Target (Pseudomonas type IV pilus assembly protein PilZ): MFTERRIERHQLPCYLKVFNRYTGQPIGFLGNVDEEGLMLISNLPLLVGPDFELQIKLPDQVINLTAACLWCHEDVTPGHYDSGFQLLHANVEYEHLVCALRDYFSFPMNESA

Starting binder (a 71-residue minibinder): SKLSAKEIFEKLKAKHADDEEIFVKIKKAELMFFKFNGGKDAKELIKSIKKALKKFGVEESDYKDVIEAAQ

Computed backbone of the complex, before any changes:
């Protein structure tokens, strides 16, 4: 008789690092997501406005995204930041990732322009 | 002393501010918790906080003291 828990092995994406596509340096960790954008959680503030070339590395694939940083706010814990990004182009692999993560996150609704 | 869920997550994040991996796990648990758990009483909130922390891989040794002190 055995009590193996197969479901625990499928919880691999509890957090995902996000990298700069060209330098390979980590930028932060993936936070909330939806089909149009994502949040990053980081140790350094990100510049609002420019496009970033982002890379999400999964065990079996790599997802490359071009996204504009729309906002950056410091967490109540100093030295930690949340940044919101809007994707510039649709990406099917990213849409699949969002579906897989839907149980955990959603992108917050914007209430003002 | 009793702490709100907001105060518990603030203390957990502060405790682990210098360990980015643990901090991120706690941050994700916080984001999930507040999406789904408004309005519950204090006992149910503690259970839900633990559940969210465990779901994102925060080890009991990294939250136990804060949770016990909050009760």

The site on PilZ is a strand surface bearing F29, N32, M39, I41 and D82. It is bordered by loops that carry C14, Y15, D75, T77 and H80, and by a C-terminal stretch running from Y104 to E111. The binder lays its second helix across the strands, while its first helix meets the D75 loop and its third reaches Y104 and F105. All structures and outcomes here are computed rather than measured, with the effect of each replacement inferred from a predicted complex. Each trial modifies the best design so far, called the template.

The first trial is K13L, in the binder's first helix, where the lysine lies against target D75 and forms a salt bridge with it. The binder with K13L is expected to bind less avidly than the template. Leucine only grazes D75 and T77. It has no charge to offer the carboxylate, and the lost ion pair is the likely cost.

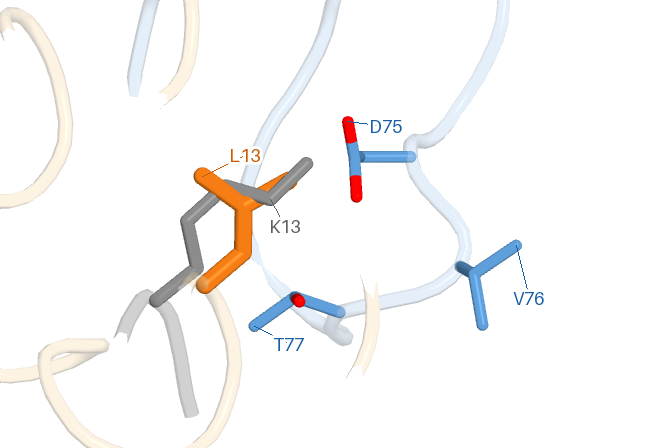
K13L beside target D75, V76 and T77, with the old side chain gray, the new one orange and the target's residues blue. These views use one predicted model apiece and draw its polar contacts as dashes; the text follows the consensus of the predictions, so the two can differ.

The second trial makes the replacement F23H in the second helix, where the phenylalanine rests on target T77 and H80. The prediction classes this mutant as affinity-reducing. Histidine keeps both contacts and adds a hydrogen bond to H80. A polar ring is harder to strip of water, however, and the new bond may not repay that cost.

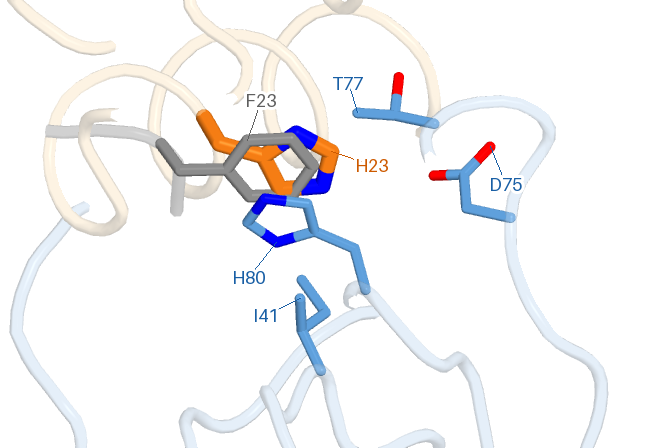
F23H with target I41, D75, T77 and H80.

The third trial, K13E, reverses the charge on the binder's partner for target D75. The computed outcome is strongly negative for binding. The variant cannot be placed on the target with confidence, so no new contacts can be described. In the template's arrangement two carboxylates would face each other, and their repulsion could explain why glutamate fares worse than leucine.

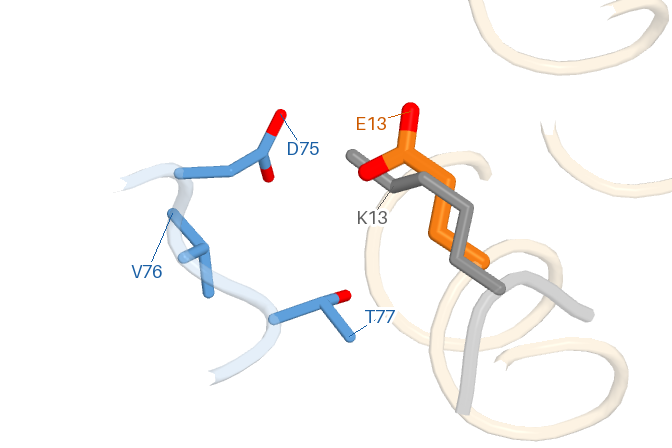
K13E near target D75, V76 and T77.

The fourth trial is V24R. This second-helix valine sits among target Y15, F29 and I41. With V24R in place, the binder is predicted to underperform the template by a wide margin. No reliable binding geometry emerges. A patch of aromatic and aliphatic groups suits a compact hydrocarbon side chain, and probably offers arginine neither room nor a countercharge.

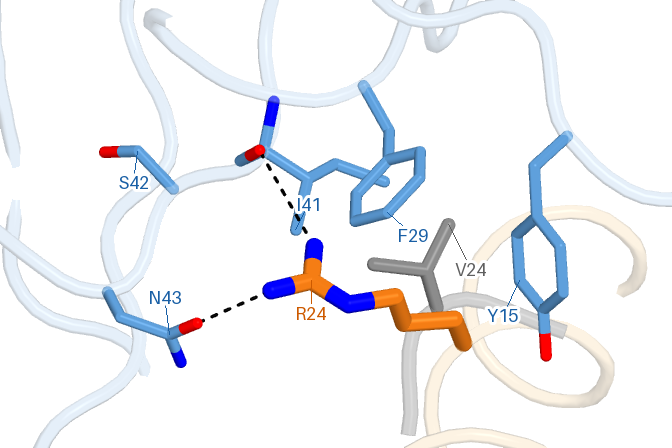
V24R with target Y15, F29, I41, S42 and N43.

The fifth trial, F36H, alters a residue late in the second helix that has no persistent contact with the target. Predicted binding is stronger than the template's. The histidine lies against target F107, so the gain may come from a new ring contact with the C-terminal stretch, although it is unclear why phenylalanine does not make it too. F36H enters the template.

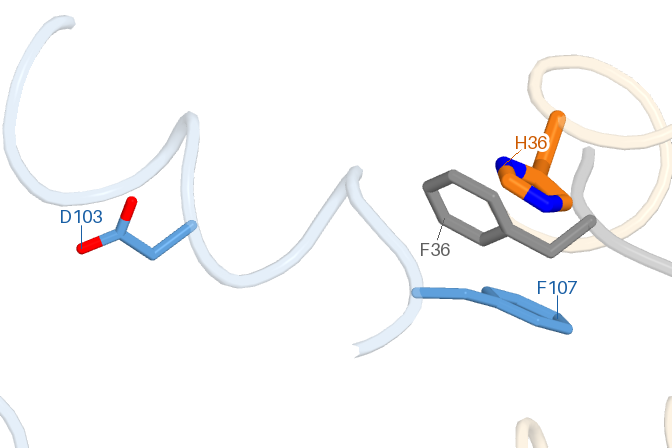
F36H with target D103 and F107.

The sixth trial combines E21R and K27F, both in the second helix. E21 leans on target Y15 and hydrogen-bonds to it, while K27 lies over I41 and forms salt bridges with D75 and D82. Together the replacements make the binder bind far worse in the prediction, and its position on the target becomes uncertain. Phenylalanine would leave the two aspartates without their shared cation, and arginine cannot accept a hydrogen bond as glutamate does. Either change could be responsible.

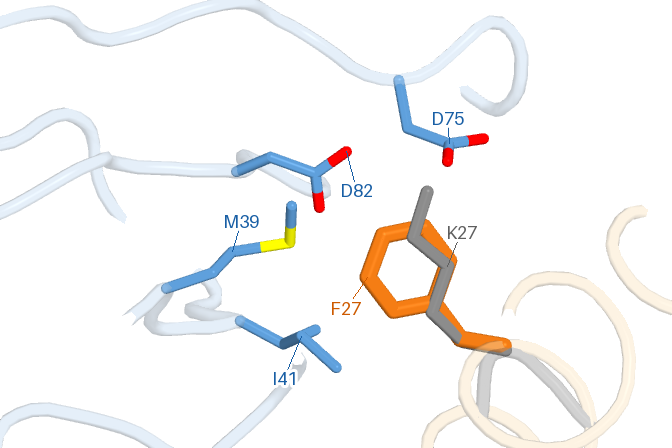
K27F, with the variant laid onto the earlier design's pose, near target M39, I41, D75 and D82.

The seventh trial is G39S, in the loop after the binder's second helix, where the glycine has no regular partner on the target. This variant should, by computation, bind about as avidly as the template. Serine also stays clear of the target, and a new contact elsewhere, between binder L31 and target G31, brings no evident benefit. The template keeps its glycine.

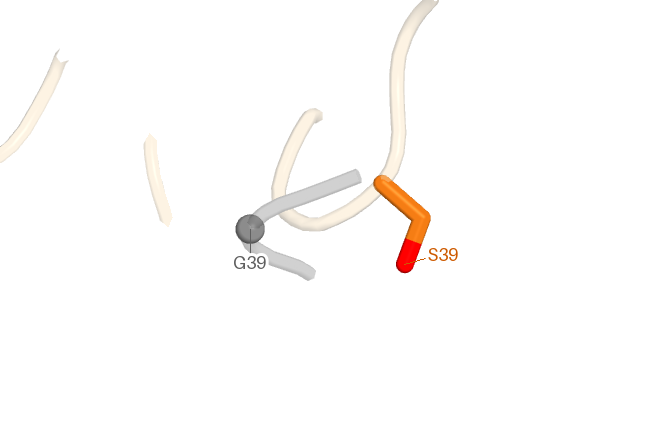
G39S, with the old binder laid onto the new pose and no target residue close enough to be drawn.

The eighth trial, L31K, replaces a second-helix leucine that rests on target N32. The modelled effect is a reduction in affinity. Lysine touches M39 and forms a salt bridge with D82, while binder K55 moves from target Y104 to F107. Since D82 already pairs with binder K27 in the template, a second cation may add too little to make up for the leucine's nonpolar packing.

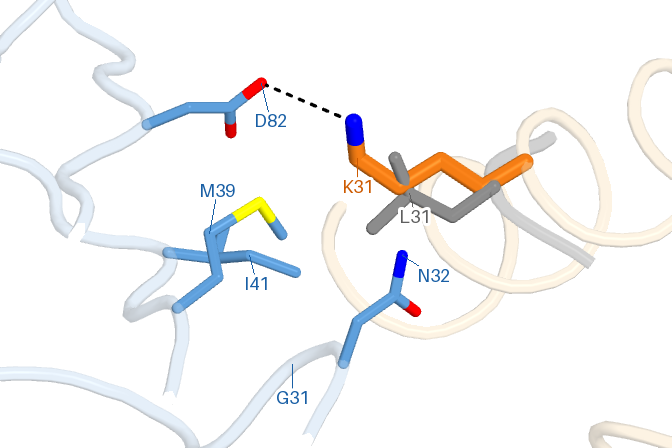
L31K with target G31, N32, M39, I41 and D82.

The ninth trial pairs E10K in the first helix with S48N in the third. E10 lies against target V76, and S48 just brushes F107. The computed outcome is positive for binding. K10 keeps the V76 contact and N48 meets M109, while binder F56 loses its packing against target C14. A positive charge may be more welcome near the D75 loop, and the longer asparagine may reach the C-terminal stretch better, but their contributions cannot be separated. Both are carried forward.

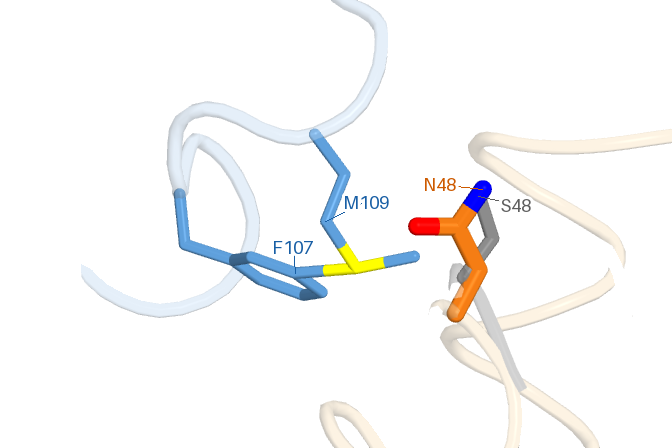
S48N with target F107 and M109.

The tenth trial is A14V, at a first-helix alanine that makes only glancing contact with target T77. With this replacement the binder is predicted to fall far short of the template, and it finds no dependable placement. So light a contact does little to explain so large a loss. Valine is branched next to the backbone and favors helices less than alanine, so it may disturb the helix or crowd its neighbors.

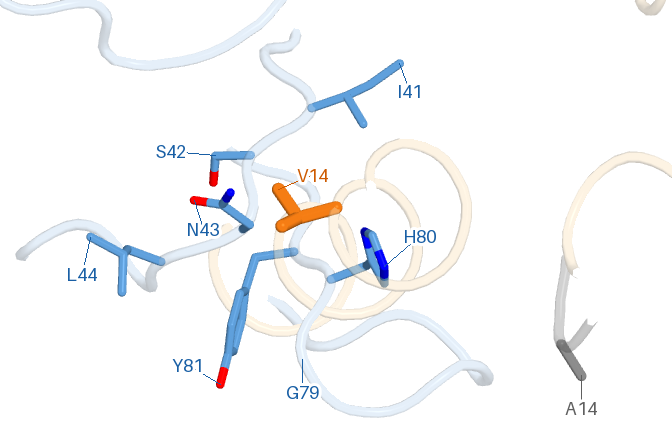
A14V, with the variant laid onto the earlier design's pose, alongside target I41, S42, N43, L44, G79, H80 and Y81.

The eleventh trial makes the replacement E20M near the start of the second helix. The glutamate touches target F29 and hydrogen-bonds to N43. Against the template, modelled binding is stronger. Methionine gives up the hydrogen bond but packs against F29, I41, S42, N43 and H80. Its flexible, uncharged chain appears to fill this recess without the cost of burying a carboxylate. Elsewhere, binder K25 gains contact with target C14 and K28 hydrogen-bonds to the C14 backbone, while K51 leaves M109. E20M joins the template.

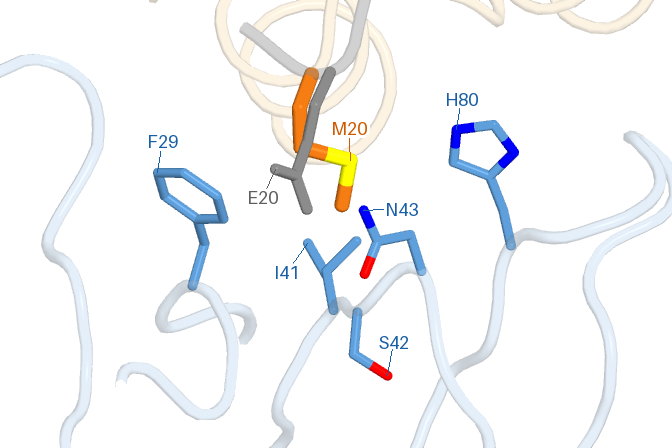
E20M with target F29, I41, S42, N43 and H80.

The twelfth trial combines K27Y and L31K. K27 covers target I41 and bridges D75 and D82, and L31 rests on N32 and M39. The pair is predicted to make the binder bind worse. Tyrosine packs on M39, I41 and D82 and hydrogen-bonds to D82, but K31 finds no lasting partner, and the binder shifts. Binder E21, K28 and K35 gain contacts with target F29, F107 and P108, respectively, while K13 loses its packing on D75 and H36 its packing on M109. A hydroxyl may be a poor substitute for the salt bridges, but L31K is unfavorable alone in an earlier template, so the loss cannot be assigned to tyrosine.

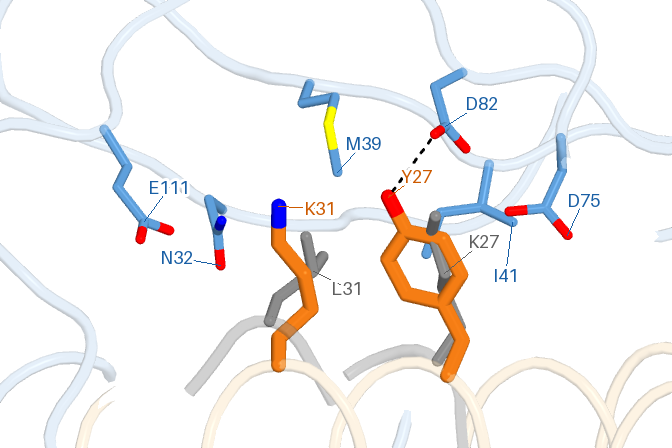
K27Y and L31K with target N32, M39, I41, D75, D82 and E111.

The thirteenth trial joins M20L to N37Q. M20 occupies the recess between target F29 and H80, and N37, at the far end of the same helix, touches M109. This binder is expected to bind less avidly than the template. Leucine retains only F29 and glutamine loses steady contact, although binder K55 gains a hydrogen bond to the backbone of target S106. The reduced packing suggests that position 20 needs reach as well as hydrophobicity, but the loss at position 37 may matter too.

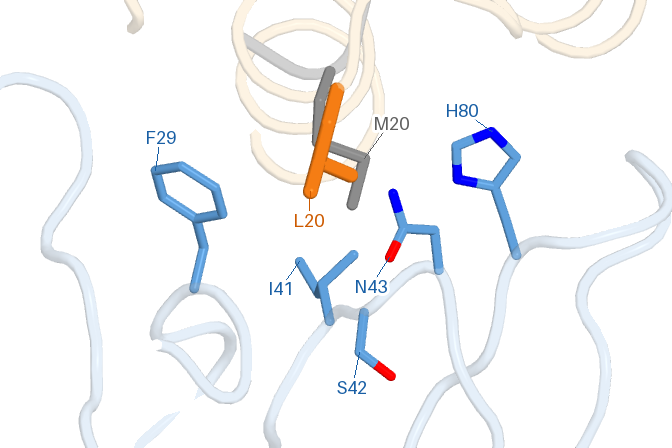
M20L with target F29, I41, S42, N43 and H80.

The fourteenth trial combines L31S with F56L. L31 lies on target N32 and M39, while F56, in the third helix, only skims C14. The double mutant is computed to be affinity-reducing. L56 settles against C14 and F105, but S31 hardly reaches N32. Binder K13 also loses its packing on target D75, and binder E30 is no longer close to that like charge. Lost nonpolar contact at position 31 would fit the result with lysine there, though F56L is not tested alone.

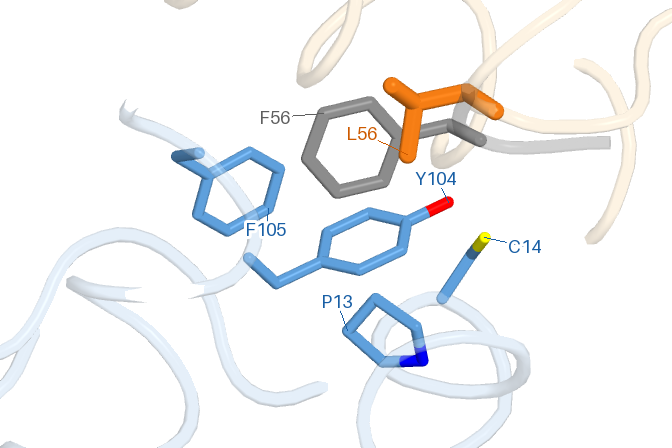
F56L with target P13, C14, Y104 and F105.

The fifteenth trial, K13N, puts a neutral amide in place of the lysine paired with target D75. The computed outcome is sharply negative for binding, with no trustworthy arrangement of the complex. Asparagine can donate hydrogen bonds, but it is short and uncharged. Nonpolar, acidic and neutral polar replacements all lose ground here, which points to a need for the long cationic side chain.

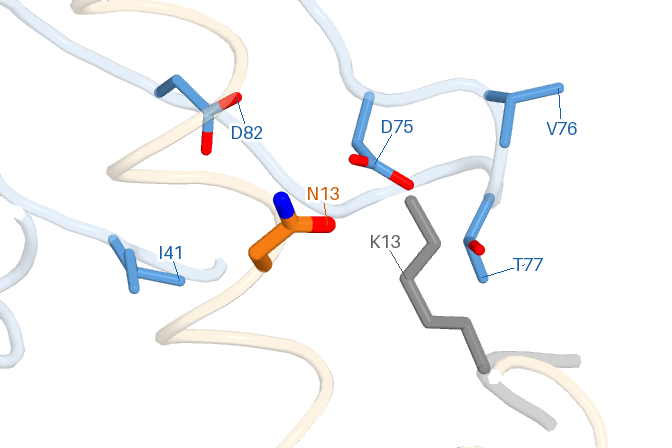
K13N, with the variant laid onto the earlier design's pose, near target I41, D75, V76, T77 and D82.

The sixteenth trial brings together F23H and K40V. In this template F23 packs on target I41, T77 and H80, and the loop residue K40 is in marginal contact with E111. With both in place, the binder is predicted to underperform the template greatly. Histidine touches and hydrogen-bonds to H80 but loses I41 and T77, valine has no stable contact, and binder M20 loses H80. F23 may therefore help to seat the nearby methionine. The direction agrees with F23H alone, but K40V may contribute to the size of the loss.

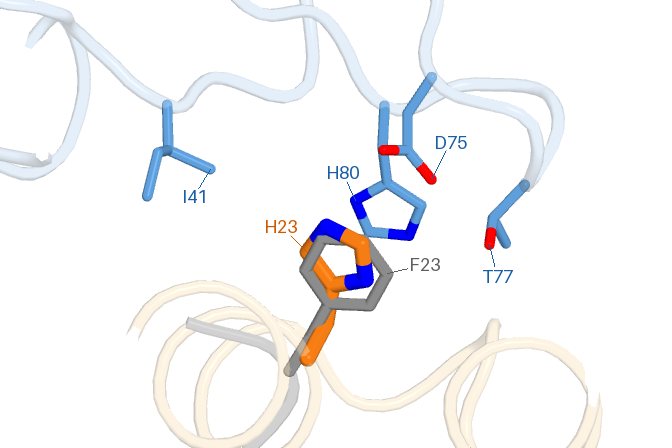
F23H with target I41, D75, T77 and H80.

The best design overall carries E10K, E20M, F36H and S48N. It is predicted to bind far better than the starting binder, with a confidently modelled interface.

Final binder: SKLSAKEIFKKLKAKHADDMEIFVKIKKAELMFFKHNGGKDAKELIKNIKKALKKFGVEESDYKDVIEAAQ

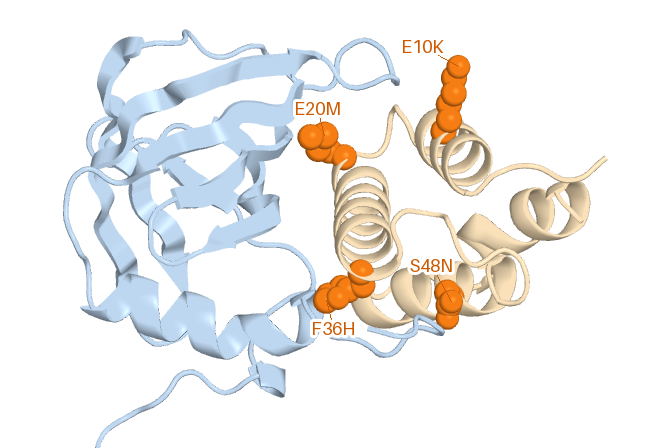
The whole final complex, with the target pale blue, the binder pale orange and the side chains that differ from the start as orange spheres.

For this target, the predictions favor a nonpolar center on the binder's second helix. That means a long, flexible methionine at position 20 between target F29 and H80, a phenylalanine at 23 against I41, T77 and H80, a compact valine at 24 on F29 and I41, and a leucine at 31 over N32 and M39. Beside this center they favor lysine at 13 for target D75 and, on evidence from paired replacements only, lysine at 27 for D75 and D82. Binder E21 and K28 supply hydrogen bonds to target Y15 and the C14 backbone.

At the edges, the predictions favor histidine at binder position 36, which in the final complex joins M32, F33, N37, K51 and K55 along the target's C-terminal stretch. Lysine at 10 and asparagine at 48 are favored as a pair. The changes to avoid are removing the positive charge at 13, enlarging alanine 14 to valine, and putting polar or charged groups at 23, 24 or 31, where even a new hydrogen bond or salt bridge can come with weaker predicted binding.